Q: What does the starting design look like on its target, a response regulator receiver protein from Roseiflexus?

Target: MTPHILIVEDSRTQALRFQLELQRCGARVDIARDGIQGWECARALRPTAIVLDIDLPGIDGYTLCQRLKQEPATSAVPIIMLTHREDARSAQTGLEAGADDYIPKDEFAEQNLIESLRALGVLTQT

Starting antibody Fv: VH: QVQLQQSGAELVRPGTSVKISCKASGYNIKEAFMGWVKQRPGHGLEWIGDIFPGNDQTNYNEKFKGKATLTADTSSSTAYMQLSSLTSEDSAVYFCATELDRNTYWGQGTTLTVSS VL: DIQMTQSSSSFSVSLGDRTTITCKASEDISKHLAWFQQKPGNAPRLLISGYNTLVTGVPSRFSGSGSGKDYTLSITSLQTEDVATYYCQQYSSFPWTFGGGTKLEIK

The predicted pose of the binder on its target:
Amino acid sequence: MTPHILIVEDSRTQALRFQLELQRCGARVDIARDGIQGWECARALRPTAIVLDIDLPGIDGYTLCQRLKQEPATSAVPIIMLTHREDARSAQTGLEAGADDYIPKDEFAEQNLIESLRALGVLTQT
Amino acid sequence: QVQLQQSGAELVRPGTSVKISCKASGYNIKEAFMGWVKQRPGHGLEWIGDIFPGNDQTNYNEKFKGKATLTADTSSSTAYMQLSSLTSEDSAVYFCATELDRNTYWGQGTTLTVSS
Amino acid sequence: DIQMTQSSSSFSVSLGDRTTITCKASEDISKHLAWFQQKPGNAPRLLISGYNTLVTGVPSRFSGSGSGKDYTLSITSLQTEDVATYYCQQYSSFPWTFGGGTKLEIK
């Protein structure tokens, strides 16, 4: 089954970098550029997983994660949060909002995302 | 320390072409869009377009299609903008800029003067 | 194209005062707005993205607000280094477009 990943990210550069890496792993990818669009897309598309930036215009990533985990239609969808490299408080807040994993945005972020999605069973093991 | 170093000022004749370079250091040019912005005195800022050097994906402001051509050479970490069929309306300062980790980094600007 | 209007082209403010710069879009841009600072002879510098998110290293006296079509940059306790031209920019849809700029001067 082809995994379907929704990326919620305001930065076109960041979204494209993640999209290209996930597509190389065989995923179908859709991009939402703010928290409101992310909410609407997650419910309409029912993706296999959601990759969610913390800093979003509109509804912030923590609030969006919490709402998605409380909504019956999306509560079972794995959510991986992307955050600033050195923000340990953001990691704790993300886990408290119900995120399934937390990836700092560093030079390893794309590889760590792929590894997290494999560990969650979204992408196939190689 | 991301840095963008642009080629120097140009004085050119109408009807000719010019190629402005933007050399990147401190990051991998394949990993971000490189944008180009025109600024004329008293006219503010205009987005020309951008390129993703990792796959050569380009986006152009329709106003600049046919005027500007964006390319990149990843082996030299350099993005280029060629401006063709130059007129006095093309006299401006041109900036390259990239967005990384929710910040932008800009070249120093290249002044283009199209003489009559 | 989405038109971005900054109604004031320039104005003067006293050191230490609060000032605001407004920016209006021709259509709803869903908070996809950035603010740039540009000093004479220099490239623009990003201050705020996502309408209210301060870029790392930008002083906390800068803040952004707004929704829909109407956005505001606020500067509290104005400093001499804040003398610059300020541009808003929308990134909701291509082409990205900038406001005309607002030049801030110290009295």

A: The structures and binding outcomes here all come from a prediction model, with nothing measured. HC and LC mark the antibody's heavy and light chains, each numbered sequentially, and unmarked residues are the target's.

HC Glu31, HC Phe33 and HC Phe52 lie along the helix running from Arg12 to Leu20. Arg12 pairs with HC Asp50 and rests against LC Phe94 and LC Trp96. HC Arg102 reaches an acidic cluster, while LC His32 and LC Tyr91 hold the loops bearing Asp10, Arg33 and Asp34.

Q: What do HC Arg102Lys and LC Trp96Phe do?

A: In CDR-H3, the arginine forms salt bridges with Glu9, Asp10 and Asp53; in CDR-L3, the tryptophan meets Arg12. The design is a better predicted binder and becomes the template. Lysine keeps the bridges to Glu9 and Asp53 and leans on Ser11, while phenylalanine still meets Arg12. Both swaps preserve the chemistry with less bulk, and either could explain the gain.

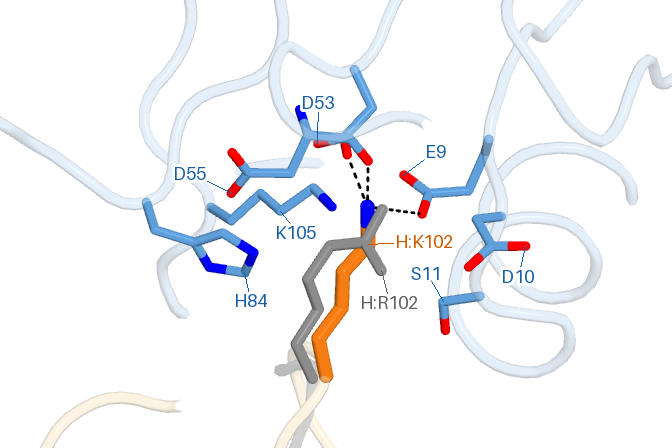
HC Arg102Lys near Glu9, Asp10 and Asp53, with the old side chain gray, the new one orange and target residues blue. Each close-up shows one of several predicted models, with close polar atoms joined by dashes; the text goes by what most predictions agree on, which may be fewer bonds.

Q: How about LC Ser30Glu with LC Tyr91His?

A: The CDR-L1 serine grazes Asp34, and the CDR-L3 tyrosine lies against Asp10 and hydrogen-bonds to it. The pair is expected to hurt, so the template stays. Histidine keeps only the backbone bond to Arg33, and glutamate puts negative charge beside Asp34. Those costs probably outweigh a regained bridge from HC Lys102 to Asp10.

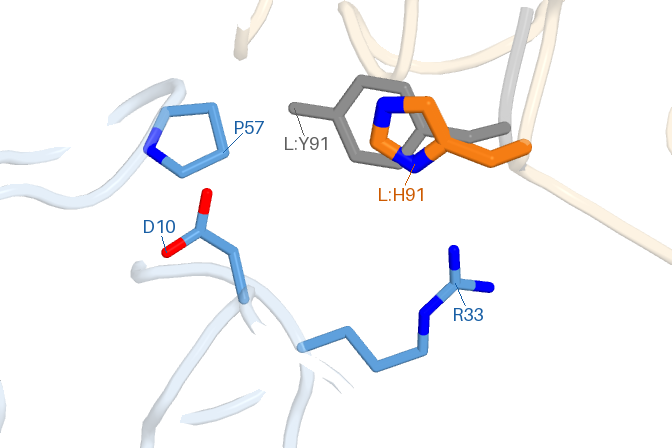
LC Tyr91His with Asp10, Arg33 and Pro57.

Q: And HC Asp101Glu with LC Tyr91Asn?

A: The CDR-H3 aspartate hydrogen-bonds to Gln14 and touches His84, while the tyrosine holds Asp10. This design is predicted to weaken binding greatly and is dropped. Those contacts vanish, and the heavy chain loosens at Thr13 and Arg17. Glutamate may be too long for its place, and asparagine too short to reach Asp10.

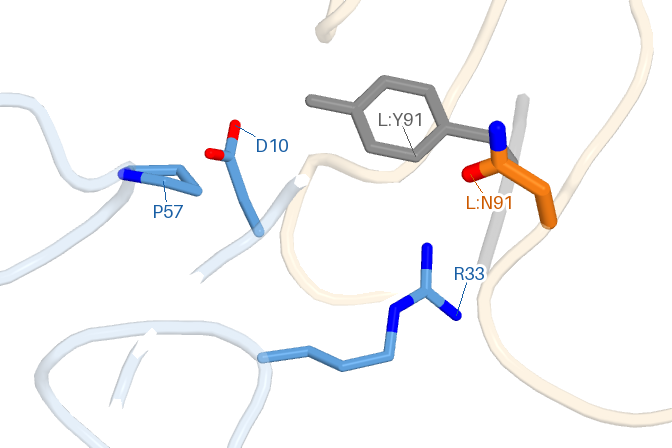
LC Tyr91Asn beside Asp10 and Arg33.

Q: What happens with HC Glu31Phe and HC Phe52Asp?

A: The CDR-H1 glutamate pairs with Arg17, and the CDR-H2 phenylalanine covers Leu16. By the model, the result is far less likely to bind, and neither swap stays. It cannot be placed reliably, so any reason is a guess, but a charged aspartate seems a poor partner for leucine.

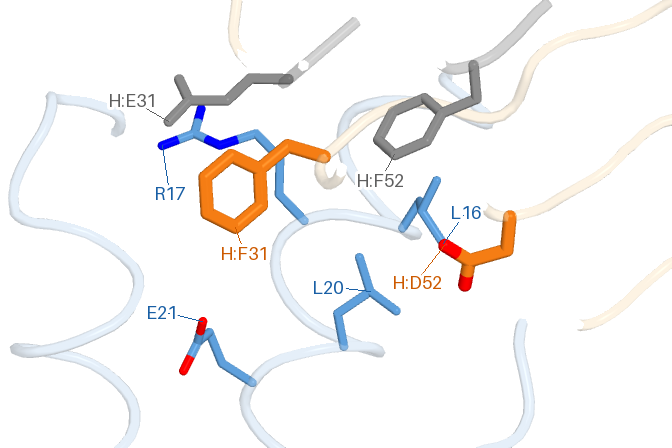
HC Glu31Phe and HC Phe52Asp near Leu16, Arg17 and Leu20.

Q: What about HC Asp101Gly and LC Phe94Tyr?

A: The aspartate meets Gln14 and His84, and the CDR-L3 phenylalanine flanks Arg12. The swaps are predicted to be very damaging and are discarded. The binding position becomes uncertain. Glycine removes a polar side chain and may slacken the loop, though tyrosine's added hydroxyl could also crowd Arg12.

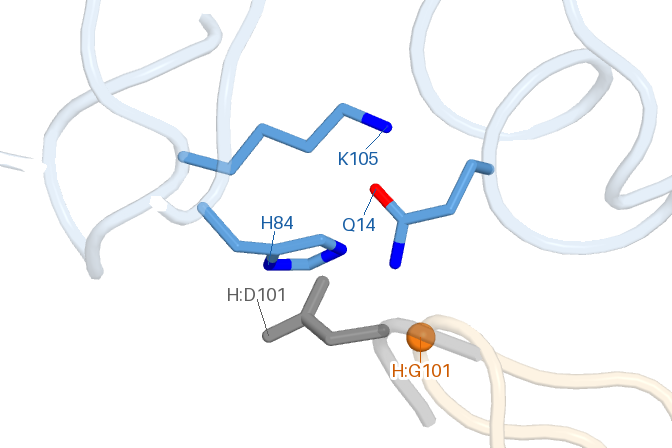
HC Asp101Gly with Gln14, His84 and Lys105.

Q: How do HC Phe33Tyr and HC Asn55Ile fare?

A: The CDR-H1 ring sits against Arg12, Thr13 and Leu16, while the CDR-H2 asparagine has no lasting contact. This design is predicted to strengthen binding and takes over as the template. Tyrosine keeps the ring's contacts, isoleucine reaches Leu20, and HC Asp101 now touches Lys105. Extra hydrophobic contact is a plausible reason, although neither swap appears alone.

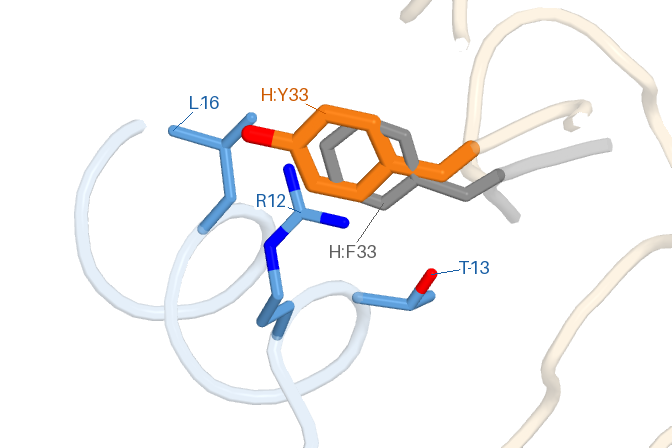
HC Phe33Tyr against Arg12, Thr13 and Leu16.

Q: What comes of HC Asp50Asn with LC Ser92Asp?

A: The CDR-H2 aspartate forms a salt bridge with Arg12; the CDR-L3 serine has no regular partner. The design is a much poorer predicted binder, with no dependable placement, and is set aside. Asparagine cannot balance Arg12's charge, and the new aspartate may be unwelcome near the target's acidic loops.

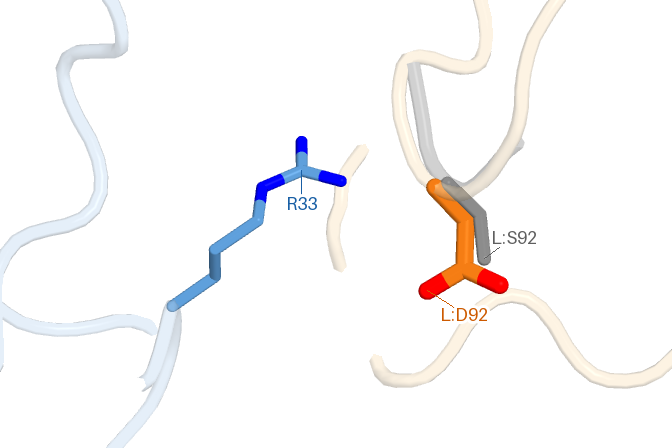
LC Ser92Asp near Arg33, with the variant overlaid on the earlier design's pose.

Q: And HC Tyr33Glu with LC Tyr91Glu?

A: The first tyrosine spans Arg12, Thr13 and Leu16, and the second holds Asp10. The swaps are expected to hurt badly, so both tyrosines stay. The model cannot settle on an arrangement. Two broad rings are gone, and LC Glu91 would probably face the like charge of Asp10.

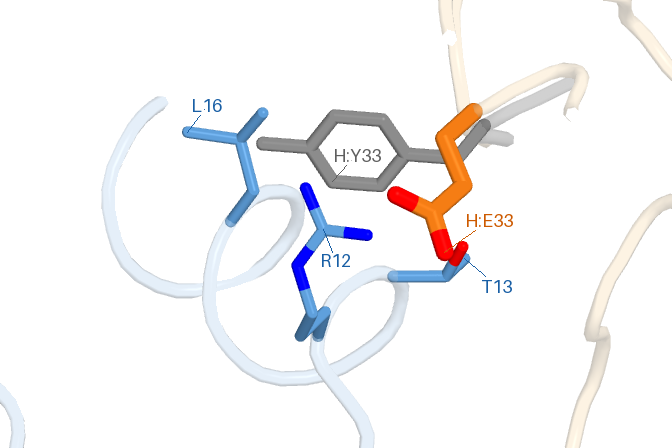
HC Tyr33Glu with Arg12, Thr13 and Leu16, the variant superimposed on the earlier design's pose.

Q: What about HC Phe52Gly and LC Ser92Asn?

A: The phenylalanine now covers Leu16 and Leu20, while the serine remains free of the target. This design is predicted to weaken binding and is not kept. LC Asn92 gains a backbone hydrogen bond to Arg33, but glycine covers nothing, HC Ile55 leaves Leu20, and HC Tyr33 leaves Thr13. The ring may support its neighbours as well as shielding the leucines.

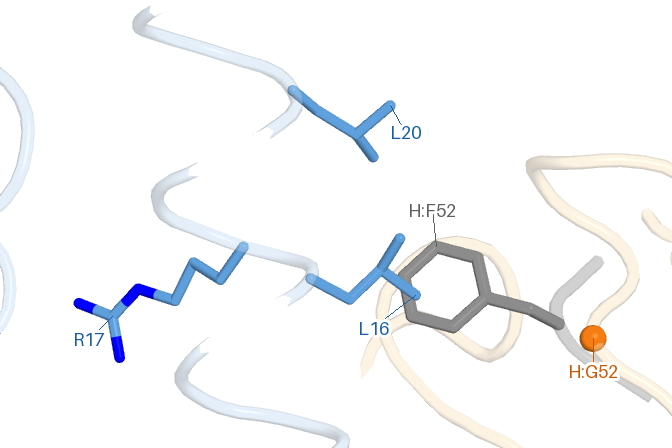
HC Phe52Gly beside Leu16, Arg17 and Leu20.

Q: How do HC Leu100Ile and LC Tyr51Phe compare?

A: The CDR-H3 leucine brushes Thr13, and the CDR-L2 tyrosine brushes Gly58. The swaps are predicted to be tolerated, with about the same outcome, and the template stands. Isoleucine skims Gln14 and phenylalanine skims Gly58. Conservative changes to such marginal contacts probably matter little.

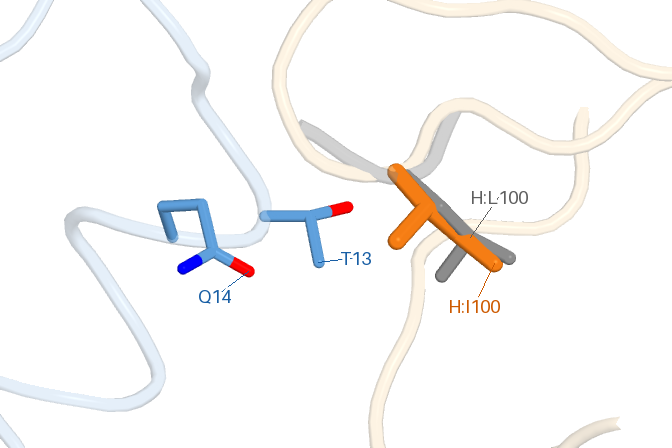
HC Leu100Ile near Thr13 and Gln14.

Q: What do HC Tyr33Asn and LC Ser92Tyr do?

A: The tyrosine lies across Arg12, Thr13 and Leu16, where the serine holds nothing. The model finds this design much less likely to bind, and it is dropped. Its placement is unresolved. Asparagine, like glutamate, probably cannot replace the ring's surface, though added bulk at LC 92 may contribute.

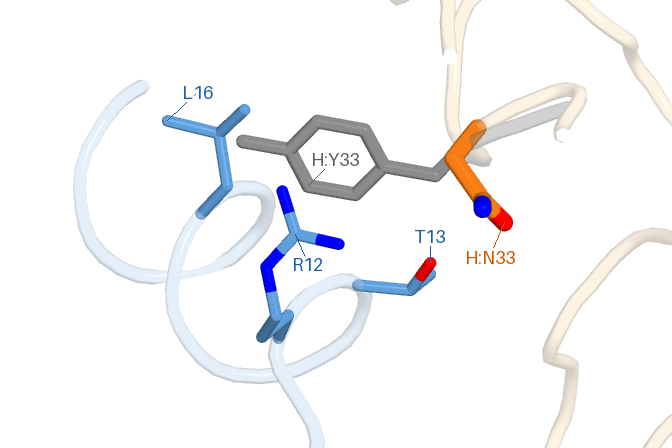
HC Tyr33Asn with Arg12, Thr13 and Leu16, the variant set onto the earlier design's pose.

Q: And HC Glu99Thr with HC Lys102Arg?

A: In CDR-H3, the glutamate hydrogen-bonds to Ser11 and Thr13, and the lysine pairs with Glu9 and Asp53. The change is predicted to be severely damaging, leaves no trustworthy structure and is not kept. Since arginine fits in the starting design, suspicion falls on threonine, which is uncharged and probably too short to cap the start of the helix.

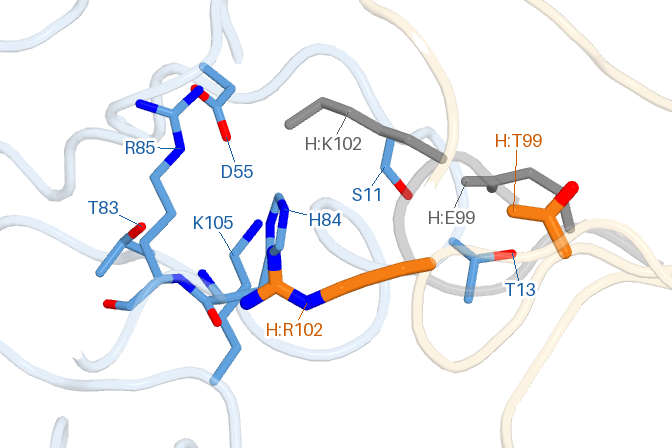
HC Glu99Thr and HC Lys102Arg near Ser11, Thr13, Asp55 and Lys105, the variant overlaid on the earlier design's pose.

Q: What happens with HC Glu31Leu and HC Thr104Ile?

A: The glutamate lies against Arg17 and forms a salt bridge with it, while the CDR-H3 threonine has no stable contact. The pair is expected to help, and this becomes the template. Leucine still rests on Arg17 without the bridge, and isoleucine stays off the target. The contacts do not explain the gain.

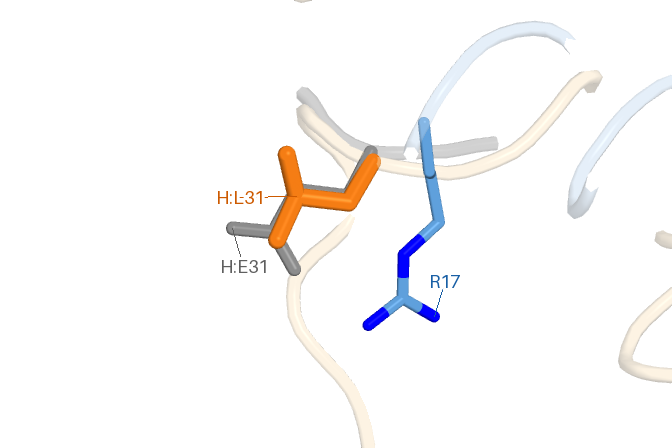
HC Glu31Leu beside Arg17.

Q: How about HC Phe52Pro and HC Asp101Leu?

A: The phenylalanine covers Leu16 and Leu20; the aspartate now touches Gln14 and pairs with Lys105. The design is a far poorer predicted binder, so the template holds. Proline reaches only Leu16, HC Leu101 finds no partner, and the antibody shifts, with HC Tyr33 losing Thr13. Removing both a large ring and a salt bridge plausibly unseats it.

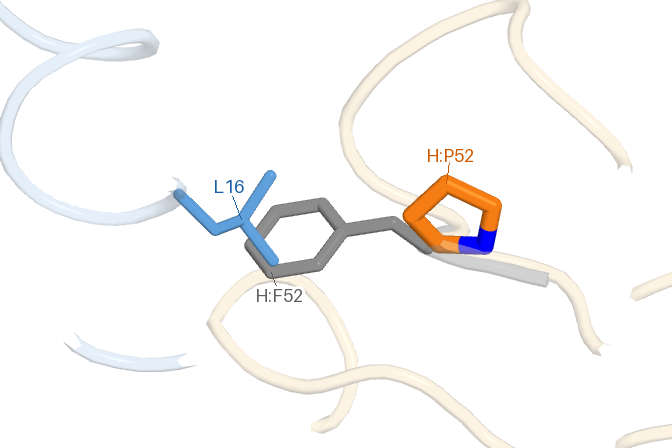
HC Phe52Pro near Leu16, with the old binder overlaid on the new pose.

Q: Which design is best overall?

A: The one carrying HC Glu31Leu, HC Phe33Tyr, HC Asn55Ile, HC Arg102Lys, HC Thr104Ile and LC Trp96Phe. It is a far better predicted binder than the start, and its interface is modelled with confidence.

Final sequence: VH: QVQLQQSGAELVRPGTSVKISCKASGYNIKLAYMGWVKQRPGHGLEWIGDIFPGIDQTNYNEKFKGKATLTADTSSSTAYMQLSSLTSEDSAVYFCATELDKNIYWGQGTTLTVSS VL: DIQMTQSSSSFSVSLGDRTTITCKASEDISKHLAWFQQKPGNAPRLLISGYNTLVTGVPSRFSGSGSGKDYTLSITSLQTEDVATYYCQQYSSFPFTFGGGTKLEIK

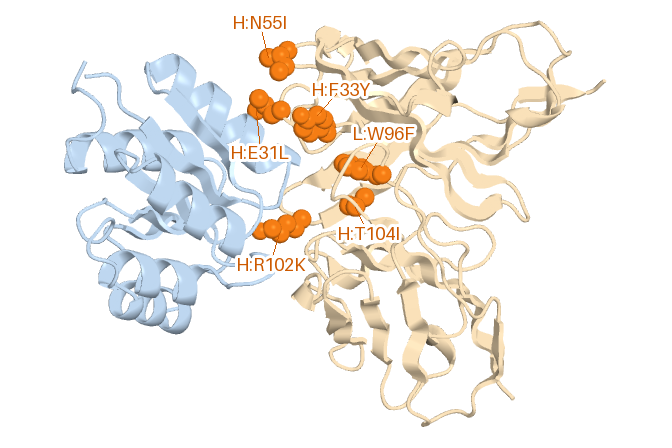
The whole final complex, with the target pale blue, the binder pale orange and side chains that differ from the start as orange spheres.

Q: What does this target want from a binder?

A: With the caution that every swap comes paired with another, the predictions favor hydrophobic cover along the helix: aromatic rings at HC 33 and HC 52, isoleucine at HC 55 against Leu20, and leucine at HC 31 beside Arg17. Arg12 is best served by HC Asp50 and phenylalanines at LC 94 and LC 96.

The polar surface calls for matched partners: HC Glu99 for Ser11 and Thr13, HC Asp101 for Gln14 and Lys105, HC Lys102 for Glu9 and Asp53, LC Tyr91 for Asp10, and LC His32 for Asp34. The predictions argue against replacing the rings at HC 33, HC 52 or LC 91 with small or charged residues, disturbing the acids at HC 50, HC 99 or HC 101, and adding negative charge near Asp10 or Asp34.